Mutating a minibinder against a MOSC domain-containing protein

The starting design is an 86-residue minibinder with four helices, and the model cannot place it on its target with confidence. That target is a MOSC domain-containing protein from Bradymonadales, possibly just one domain of it. All structures and outcomes described here come from computation, and none has been measured in the laboratory.

Target sequence: MSEHWQGTLQQIWICAERGGTPAATEQAQAVAGTGLRGDRYFSPSLQRDPARQVTLIASEVLDEVALHHKIDLRDGRHRRQLVVNGVPLNDLVGQEFLVGSVRLKGVELCEPCSRMARLSGEKNAIKAFVHRGGLNAEILIGGDLSPGTTILPVPPLQGRLPL

Starting design: MFELSEKEREAYKEMYKAFKEFKKKGKDDIELQRAVKKIAKEYDIDEVLYKYAYFLLFELDEKIGDKFSAEEIVELMAKYLKSFFN

This is the structural model for those sequences.
């Protein structure tokens, strides 16, 4: 795996209520241990499962699926929160990375589910997104998020510093 | 070969001072993020460099706490970046 990738946060999607319509936003607050403020899964008084705090999906996959499978979810129907570009999401399971000053840790792949399949059509949506449906991540350090923010790898200090 | 400039080292020292104030007062991460970004703007620090500074402030604090001076912390940050970018 290359250590020298650099990506960009392209879009932030927030859905204020369960079952609601996701809306693109120009700013969001990531809260460590919890999620994105204002999203349907955010609870200010409750620690969330590391796998249920924030979701990411690659814009490259959304574009490819739209082009080759004629399933266009770029209006937010992917139901992920952070649309990223140039980020090797599948390689980030178990790895920490930066979205600006926000520190995330990949927990598990966000595989296509029945909800995503219903929005996109059944057979082709599942096959189109299998093993590239995105990443579920834990928020280790919170902060402000906005489109255009740089996304960076953070290799561990071990072996780089005499500590 | 990557190397932090004197200007960048001075900015990192100011960011470390802001971090220590953040910890002392128990302020939230958003206030610290904004303070670090303001210092980066004042010193004209590259976006990538101040984002790594922010990460390193938390990481070094976790690993070594208050064992080192501000100057030593900045040199550890510089060494990390040199190791990573080379």
């Amino acid at each position: 795996m290359s250590e020298h990738w650099q990506g960009t946060l392209q879009q932030i999607w927030i859905c204020a209520e369960r079952g609601g319509t996701p809306a693109a936003t120009e700013q969001a607050q990531a809260v460590a241990g919890t999620g994105l403020r204002g999203d349907r899964y955010f609870s200010p008084s409750l620690q969330r499962d590391p796998a249920r705090q924030v979701t990411l999906i690659a814009s490259e996959v959304l574009d490819e699926v739209a082009l080759h499978h004629k399933i266009d979810l770029r209006d937010g129907r992917h139901r992920r929160q952070l649309v990223v570009n140039g980020v090797p999401l599948n390689d980030l399971v178990g790895q920490e990375f930066l979205v600006g000053s926000v520190r995330l840790k990949g927990v598990e792949l966000c595989e296509p589910c029945s909800r995503m399949a219903r929005l996109s059509g059944e057979k082709n949506a599942i096959k189109a997104f299998v093993h590239r449906g995105g990443l579920n991540a834990e928020i280790l350090i919170g902060g402000d998020l906005s489109p255009g923010t740089t996304i960076l790898p953070v290799p561990p200090l071990q072996g780089r510093l005499p500590l | 070969m990557f190397e932090l400039s004197e200007k960048e080292r001075e900015a990192y020292k100011e960011m470390y001072k802001a971090f220590k104030e953040f910890k002392k007062k128990g302020k939230d991460d958003i206030e610290l993020q904004r303070a670090v970004k303001k210092i980066a703007k004042e010193y004209d620090i590259d976006e990538v460099l101040y984002k790594y500074a922010y990460f390193l402030l938390f990481e070094l604090d976790e690993k070594i706490g208050d064992k080192f001076s501000a100057e030593e912390i900045v040199e550890l940050m510089a060494k990390y970046l040199k190791s990573f970018f080379n």

Each mutant is made from the working design, the best one so far, and compared with it. Mutations are always in the binder.

1. Q: What does Q33N/S83Q do, changing Gln33 in helix 2 and Ser83 in helix 4, neither of which has known contacts? A: The mutant is inferior by the score and is dropped. One polar side chain shrinks and another grows, but the pose stays uncertain, so contacts offer no explanation.

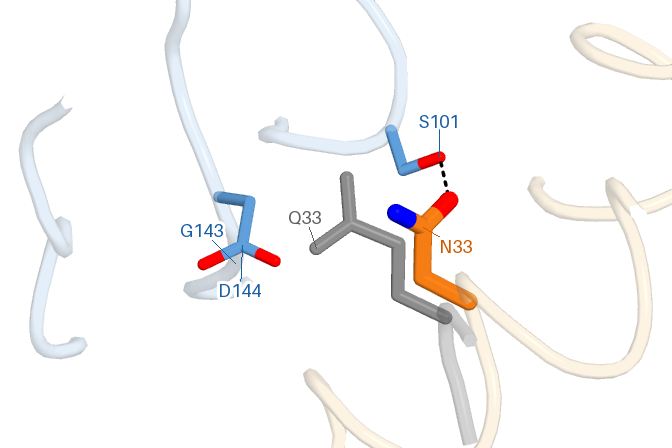
Q33N with target Ser101, Gly143 and Asp144; close-ups show the old side chain in gray, the new one in orange and target residues in blue. These views use one predicted model apiece and draw its polar contacts as dashes; some don't hold up in repeat predictions, and the text doesn't count them.

2. Q: How does S83Q fare alone, giving the unplaced Ser83 a longer reach? A: It is predicted to impair binding. There is still no reliable pose from which to read a reason, and the starting design stays.

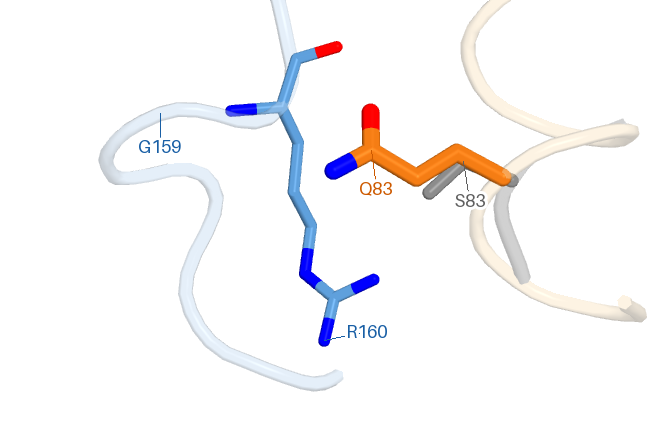
S83Q with target Gly159 and Arg160.

3. Q: What about E47N/Y52V, which removes a charge and an aromatic ring from helix 3, again with no known contacts? A: This mutant is predicted to bind worse and is set aside. Its placement is also uncertain, and the two effects cannot be separated.

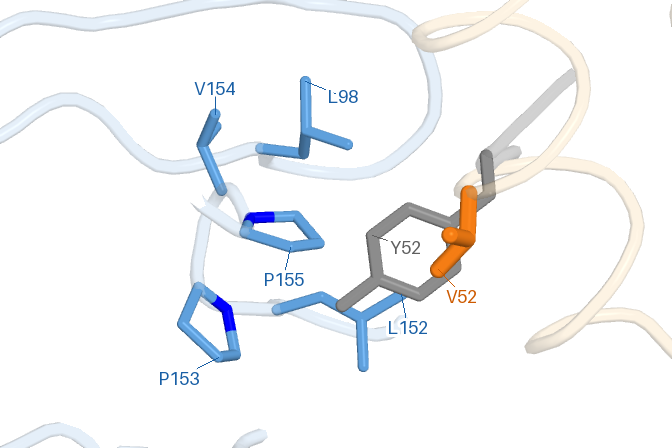
Y52V with target Leu98, Leu152 and Pro153 to Pro155.

4. Q: Phe84 in helix 4 has no established partner either, so what does F84I do? A: Predicted affinity increases greatly, and the mutant becomes the working design. The binder now has a defined pose, with Ile84 against target Pro155. A compact, branched side chain may fit this nonpolar ring better than phenylalanine does.

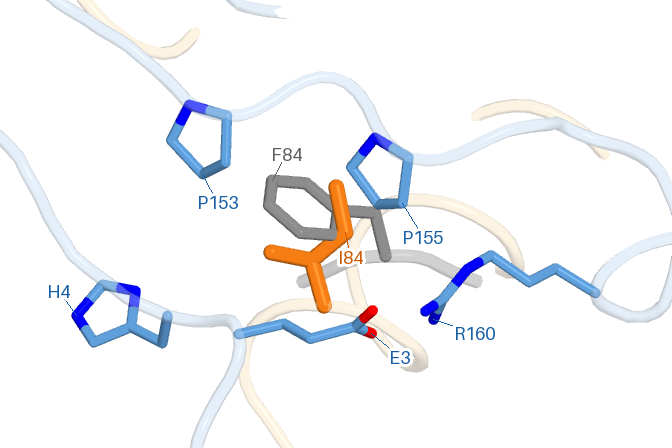
F84I with target Glu3, His4, Pro153, Pro155 and Arg160.

5. Q: What follows from K23Y/V48L, where Lys23 in helix 1 has no consistent partner and Val48 in helix 3 rests on target Leu152? A: The pair is predicted to impair binding severely and is dropped. The pose becomes uncertain again. Leucine might crowd the Leu152 contact, though Tyr23 could also be responsible.

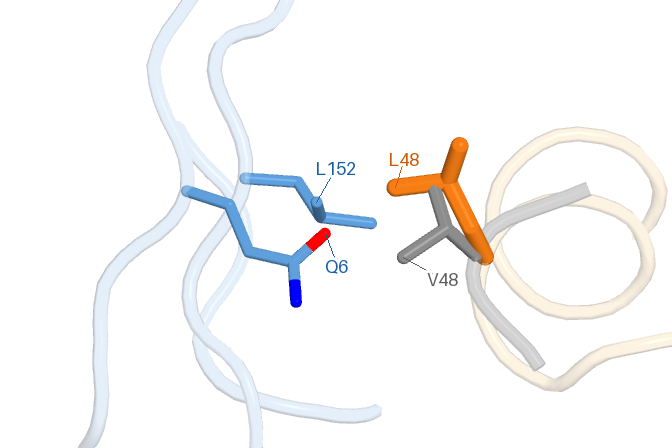
V48L with target Gln6 and Leu152.

6. Q: What does K51T/S83Q do, given that Lys51 in helix 3 only grazes target Leu152 and Ser83 now contacts and hydrogen-bonds to target Arg160? A: The mutant is far superior by the score, and both mutations are carried forward. Thr51 nestles against target Leu98, Gly100 and Leu152, while Gln83 hydrogen-bonds to the backbone of target Gln158. In helix 2, Asp29 gains a hydrogen bond to the backbone of target Gly142, and Ile30 meets target Gly143. Helix 3 gives up some contacts with target Val154 and Leu157. A short, uncharged threonine plausibly suits this nonpolar patch better than lysine, but K51T is never tested alone and S83Q was tested alone only before a pose emerged, so neither can take the credit.

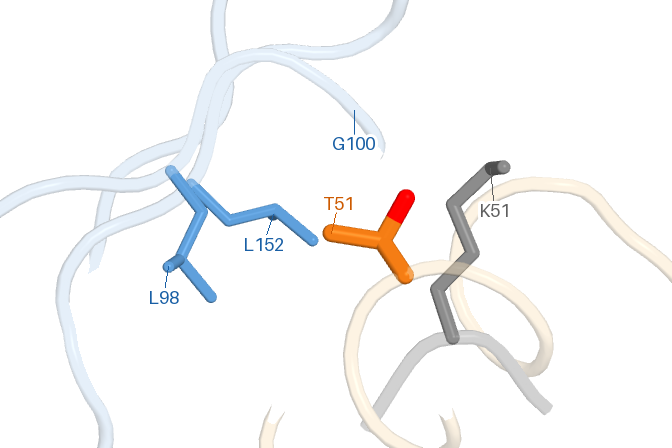
K51T with target Leu98, Gly100 and Leu152.

7. Q: Does F68M matter, at a loop position where Phe68 just brushes target Pro162? A: Predicted binding is essentially unchanged, and Phe68 stays. Met68 finds no lasting partner. Binder Lys79 and Tyr80 reach Pro162 instead, while Tyr52 and Phe55 lose some target contacts, so gains and losses may cancel.

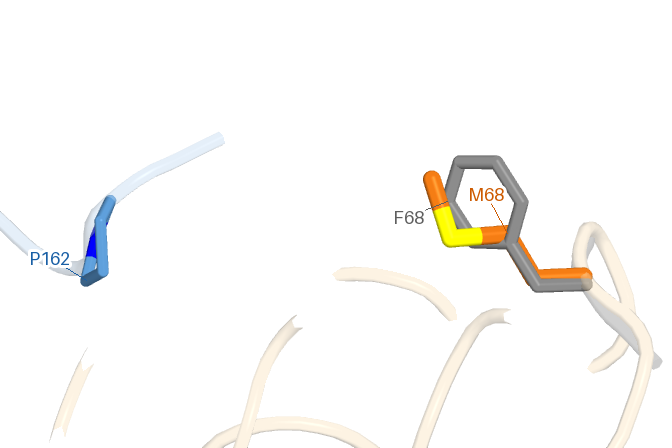
F68M with target Pro162.

8. Q: What is the effect of F58H, where Phe58 in helix 3 leans on target Ile141? A: Predicted affinity increases, and His58 joins the working design. It keeps the Ile141 contact, while binder Gln33 loses touch with target Gly143. The contacts do not explain the gain, though a smaller, more polar ring might suit a partly exposed site.

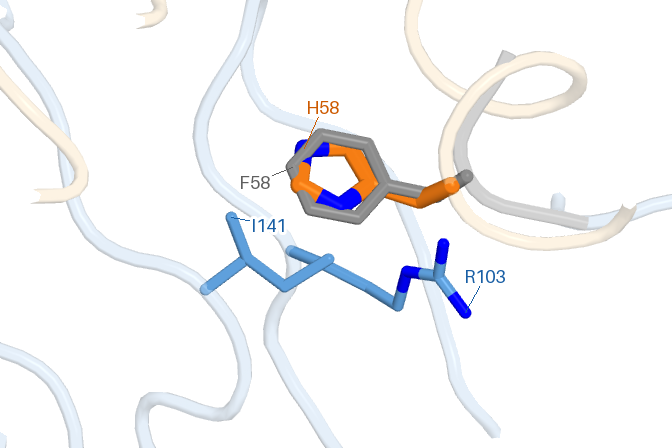
F58H with target Arg103 and Ile141.

9. Q: How does Y54I/I64R fare in helix 3, where Tyr54 lies against target Ser101 and Ile64 has no regular partner? A: It is predicted to bind much worse and is discarded. Ile54 still touches Ser101, and Arg64 hydrogen-bonds to the backbone of target Pro162 and contacts target Leu163. Binder Tyr50, however, loses its hydrogen bond to Ser101. Removing the Tyr54 ring may unsettle that region, although Arg64 could contribute too.

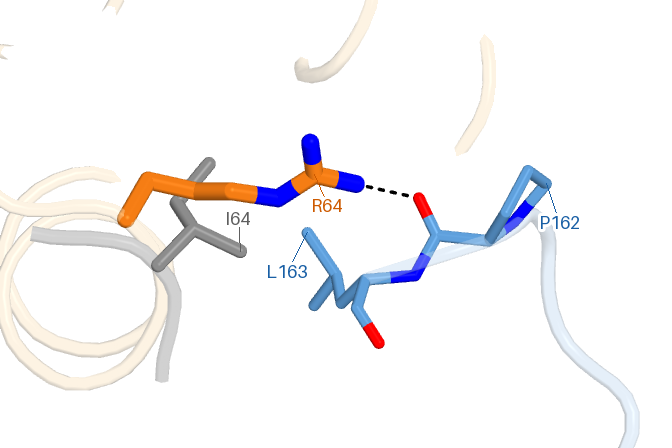
I64R with target Pro162 and Leu163.

10. Q: What about K63R/L76I, when Lys63 in helix 3 and Leu76 in helix 4 only skim target Leu161 and Pro162, respectively? A: The mutant is about level by the score and is not kept. Arg63 and Ile76 each sit more firmly against the same partner, which suggests that closer contact with the target's C-terminal tail adds little.

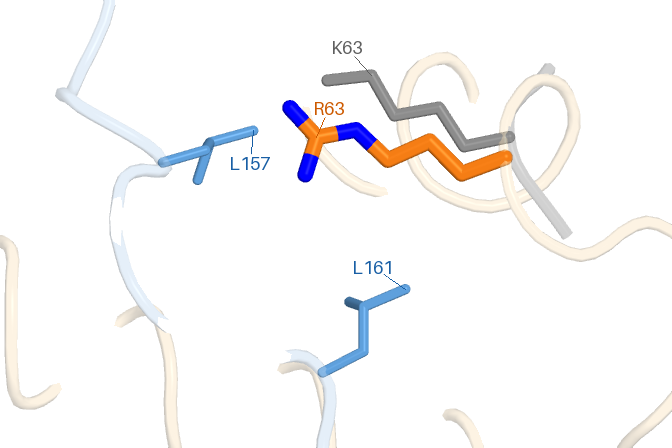
K63R with target Leu157 and Leu161.

11. Q: What does K63Y/F68H do, with Lys63 grazing target Leu161 and Phe68 now resting on target Leu163? A: Predicted affinity hardly moves, so the working design stands. Tyr63 and His68 both touch Leu163. The tail seems to accept quite different side chains, perhaps because it is flexible.

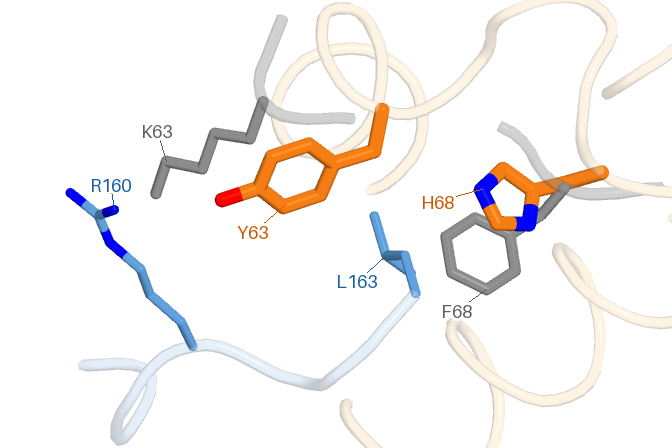
K63Y/F68H with target Arg160 and Leu163, the old binder laid onto the new pose.

12. Q: What comes of R34S/E47K, where Arg34 in helix 2 forms a salt bridge with target Asp144 and Glu47 lightly touches target Thr150? A: Binding is predicted to stay about the same, and neither mutation is kept. Ser34 loses the bridge, while Lys47 hydrogen-bonds to the backbone of target Gly148. Binder Ile30 and Gln33 gain contacts with target Asp144 and Gly143, respectively. Either the bridge is worth little or these gains offset its loss.

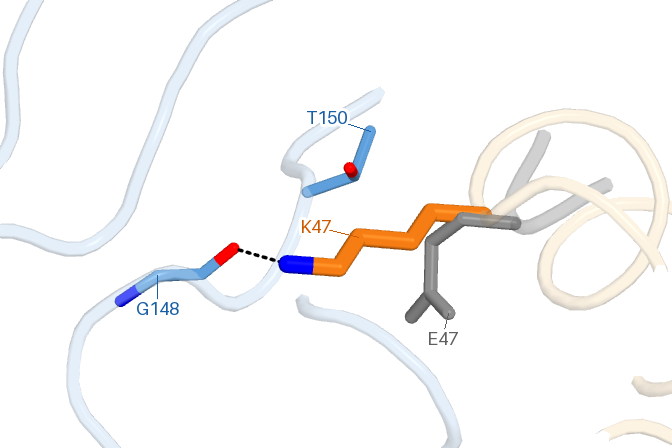
E47K with target Gly148 and Thr150.

13. Q: What does K63R do by itself, replacing the lysine that skims target Leu161? A: Predicted affinity stays roughly level, and Lys63 remains. Arg63 lies along target Leu161 and Leu163 but brings its positive charge near target Arg160, and binder Phe68 leaves Leu163. These drawbacks may cancel the added packing.

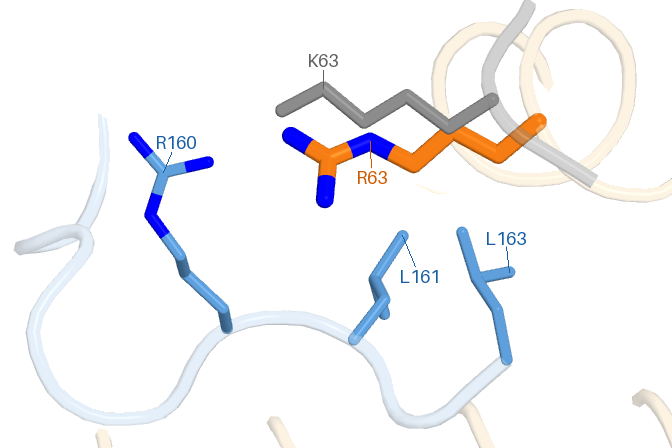
K63R with target Arg160, Leu161 and Leu163.

14. Q: How about Y54W/L56V in helix 3, where Tyr54 contacts target Ser101 and Leu56 only brushes target Leu157? A: The mutant is far inferior by the score and is dropped. Trp54 keeps the Ser101 contact and hydrogen-bonds to its backbone, while Val56 has no steady partner. Binder Asp29 loses its hold on target Gly142. The larger ring may displace helix 2, but the share due to Val56 is unknown.

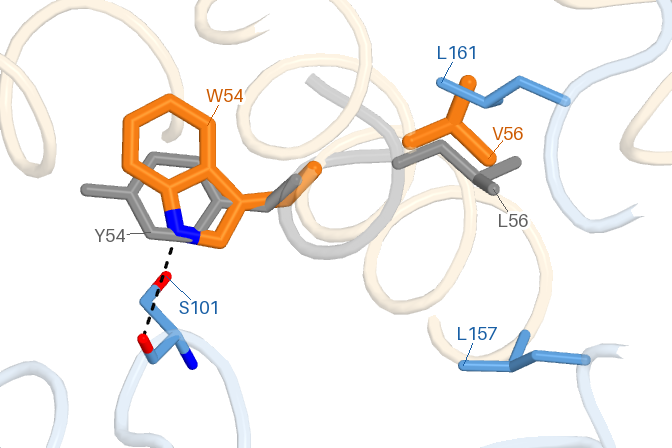
Y54W/L56V with target Ser101, Leu157 and Leu161.

15. Q: What does F55R do, given that Phe55 in helix 3 sits among target Leu98, Arg103, Val154 and Pro155? A: Predicted affinity decreases sharply, so Phe55 stays. Arg55 touches target Leu98, Val154 and Leu157, but loses Pro155 and places its charge close to Arg103. A positive group in a mostly nonpolar site, beside another positive group, is the likely cause.

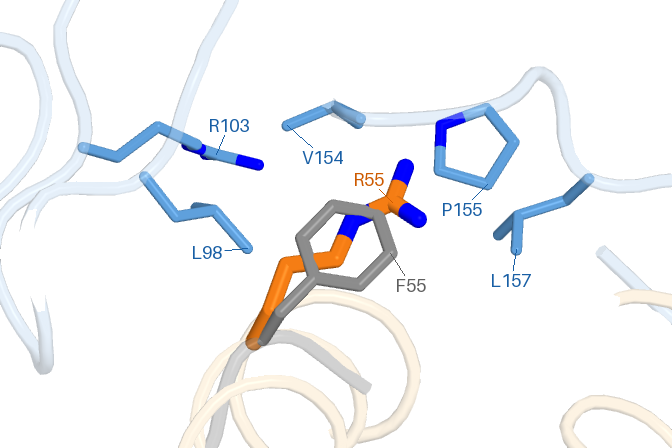
F55R with target Leu98, Arg103, Val154, Pro155 and Leu157.

16. Q: What happens with Y54K, which swaps the ring lying on target Ser101 for a flexible, charged chain? A: It is predicted to bind far worse and is not kept. Lys54 touches and hydrogen-bonds to Ser101, yet binder Asp29 lets go of target Gly142, and Phe68 of target Leu163. This single mutation shows that position 54 matters in its own right. Isoleucine, tryptophan and lysine all reach Ser101, so tyrosine's advantage probably lies in a shape that supports the surrounding contacts.

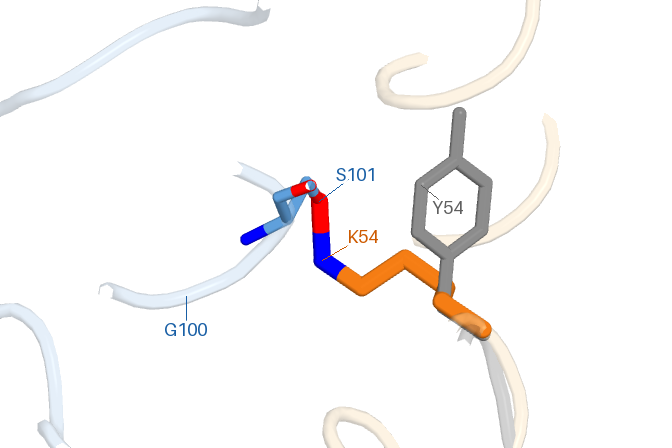
Y54K with target Gly100 and Ser101.

17. Q: What is the effect of D29E, where Asp29 in helix 2 touches target Gly142 and hydrogen-bonds to its backbone? A: The mutation is predicted to impair binding, and Asp29 stays. Glu29 rests on target Ile141 and loses the hydrogen bond. The charge is the same, so the extra methylene probably carries the carboxylate past its backbone partner.

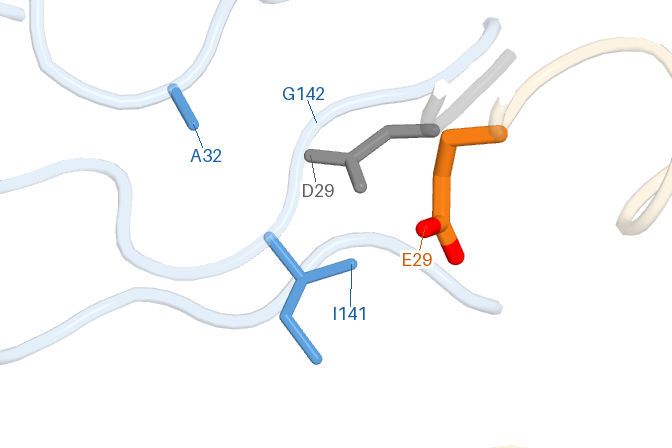
D29E with target Ala32, Ile141 and Gly142.

The best design overall is mutant 8, which carries K51T/F58H/S83Q/F84I. It has a confidently modelled interface and is predicted to bind far better than the starting design.

Final design: MFELSEKEREAYKEMYKAFKEFKKKGKDDIELQRAVKKIAKEYDIDEVLYTYAYFLLHELDEKIGDKFSAEEIVELMAKYLKQIFN

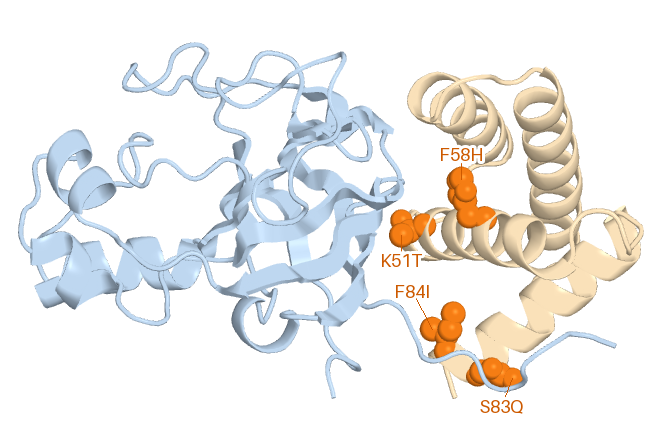
The final complex, with the target in pale blue, the binder in pale orange and side chains that differ from the start as orange spheres.

For this target, the predictions favor a largely uncharged binder face over the nonpolar patch formed by target Leu98, Leu152, Val154 and Pro155. Binder Val48, Thr51, Tyr52, Phe55 and Ile84 cover it, with short side chains at 48 and 51, aromatic rings at 52 and 55, and a branched aliphatic one at 84. Of these, Phe55 and Ile84 have the support of single mutations.

Around that patch, the predictions favor binder Tyr54 on target Ser101, histidine over phenylalanine at 58 against target Ile141, and a short acid at 29 to reach the backbone of target Gly142. Binder Tyr50 hydrogen-bonds to target Ser101 and Glu59 pairs with target Arg103, though neither is tested. Positions 63, 68 and 76, facing the target's tail, appear tolerant.

The changes to avoid, by these predictions, are a positive charge at 55, replacing Tyr54 and lengthening Asp29. A new hydrogen bond is no guarantee of better predicted binding, especially when established contacts are lost with it.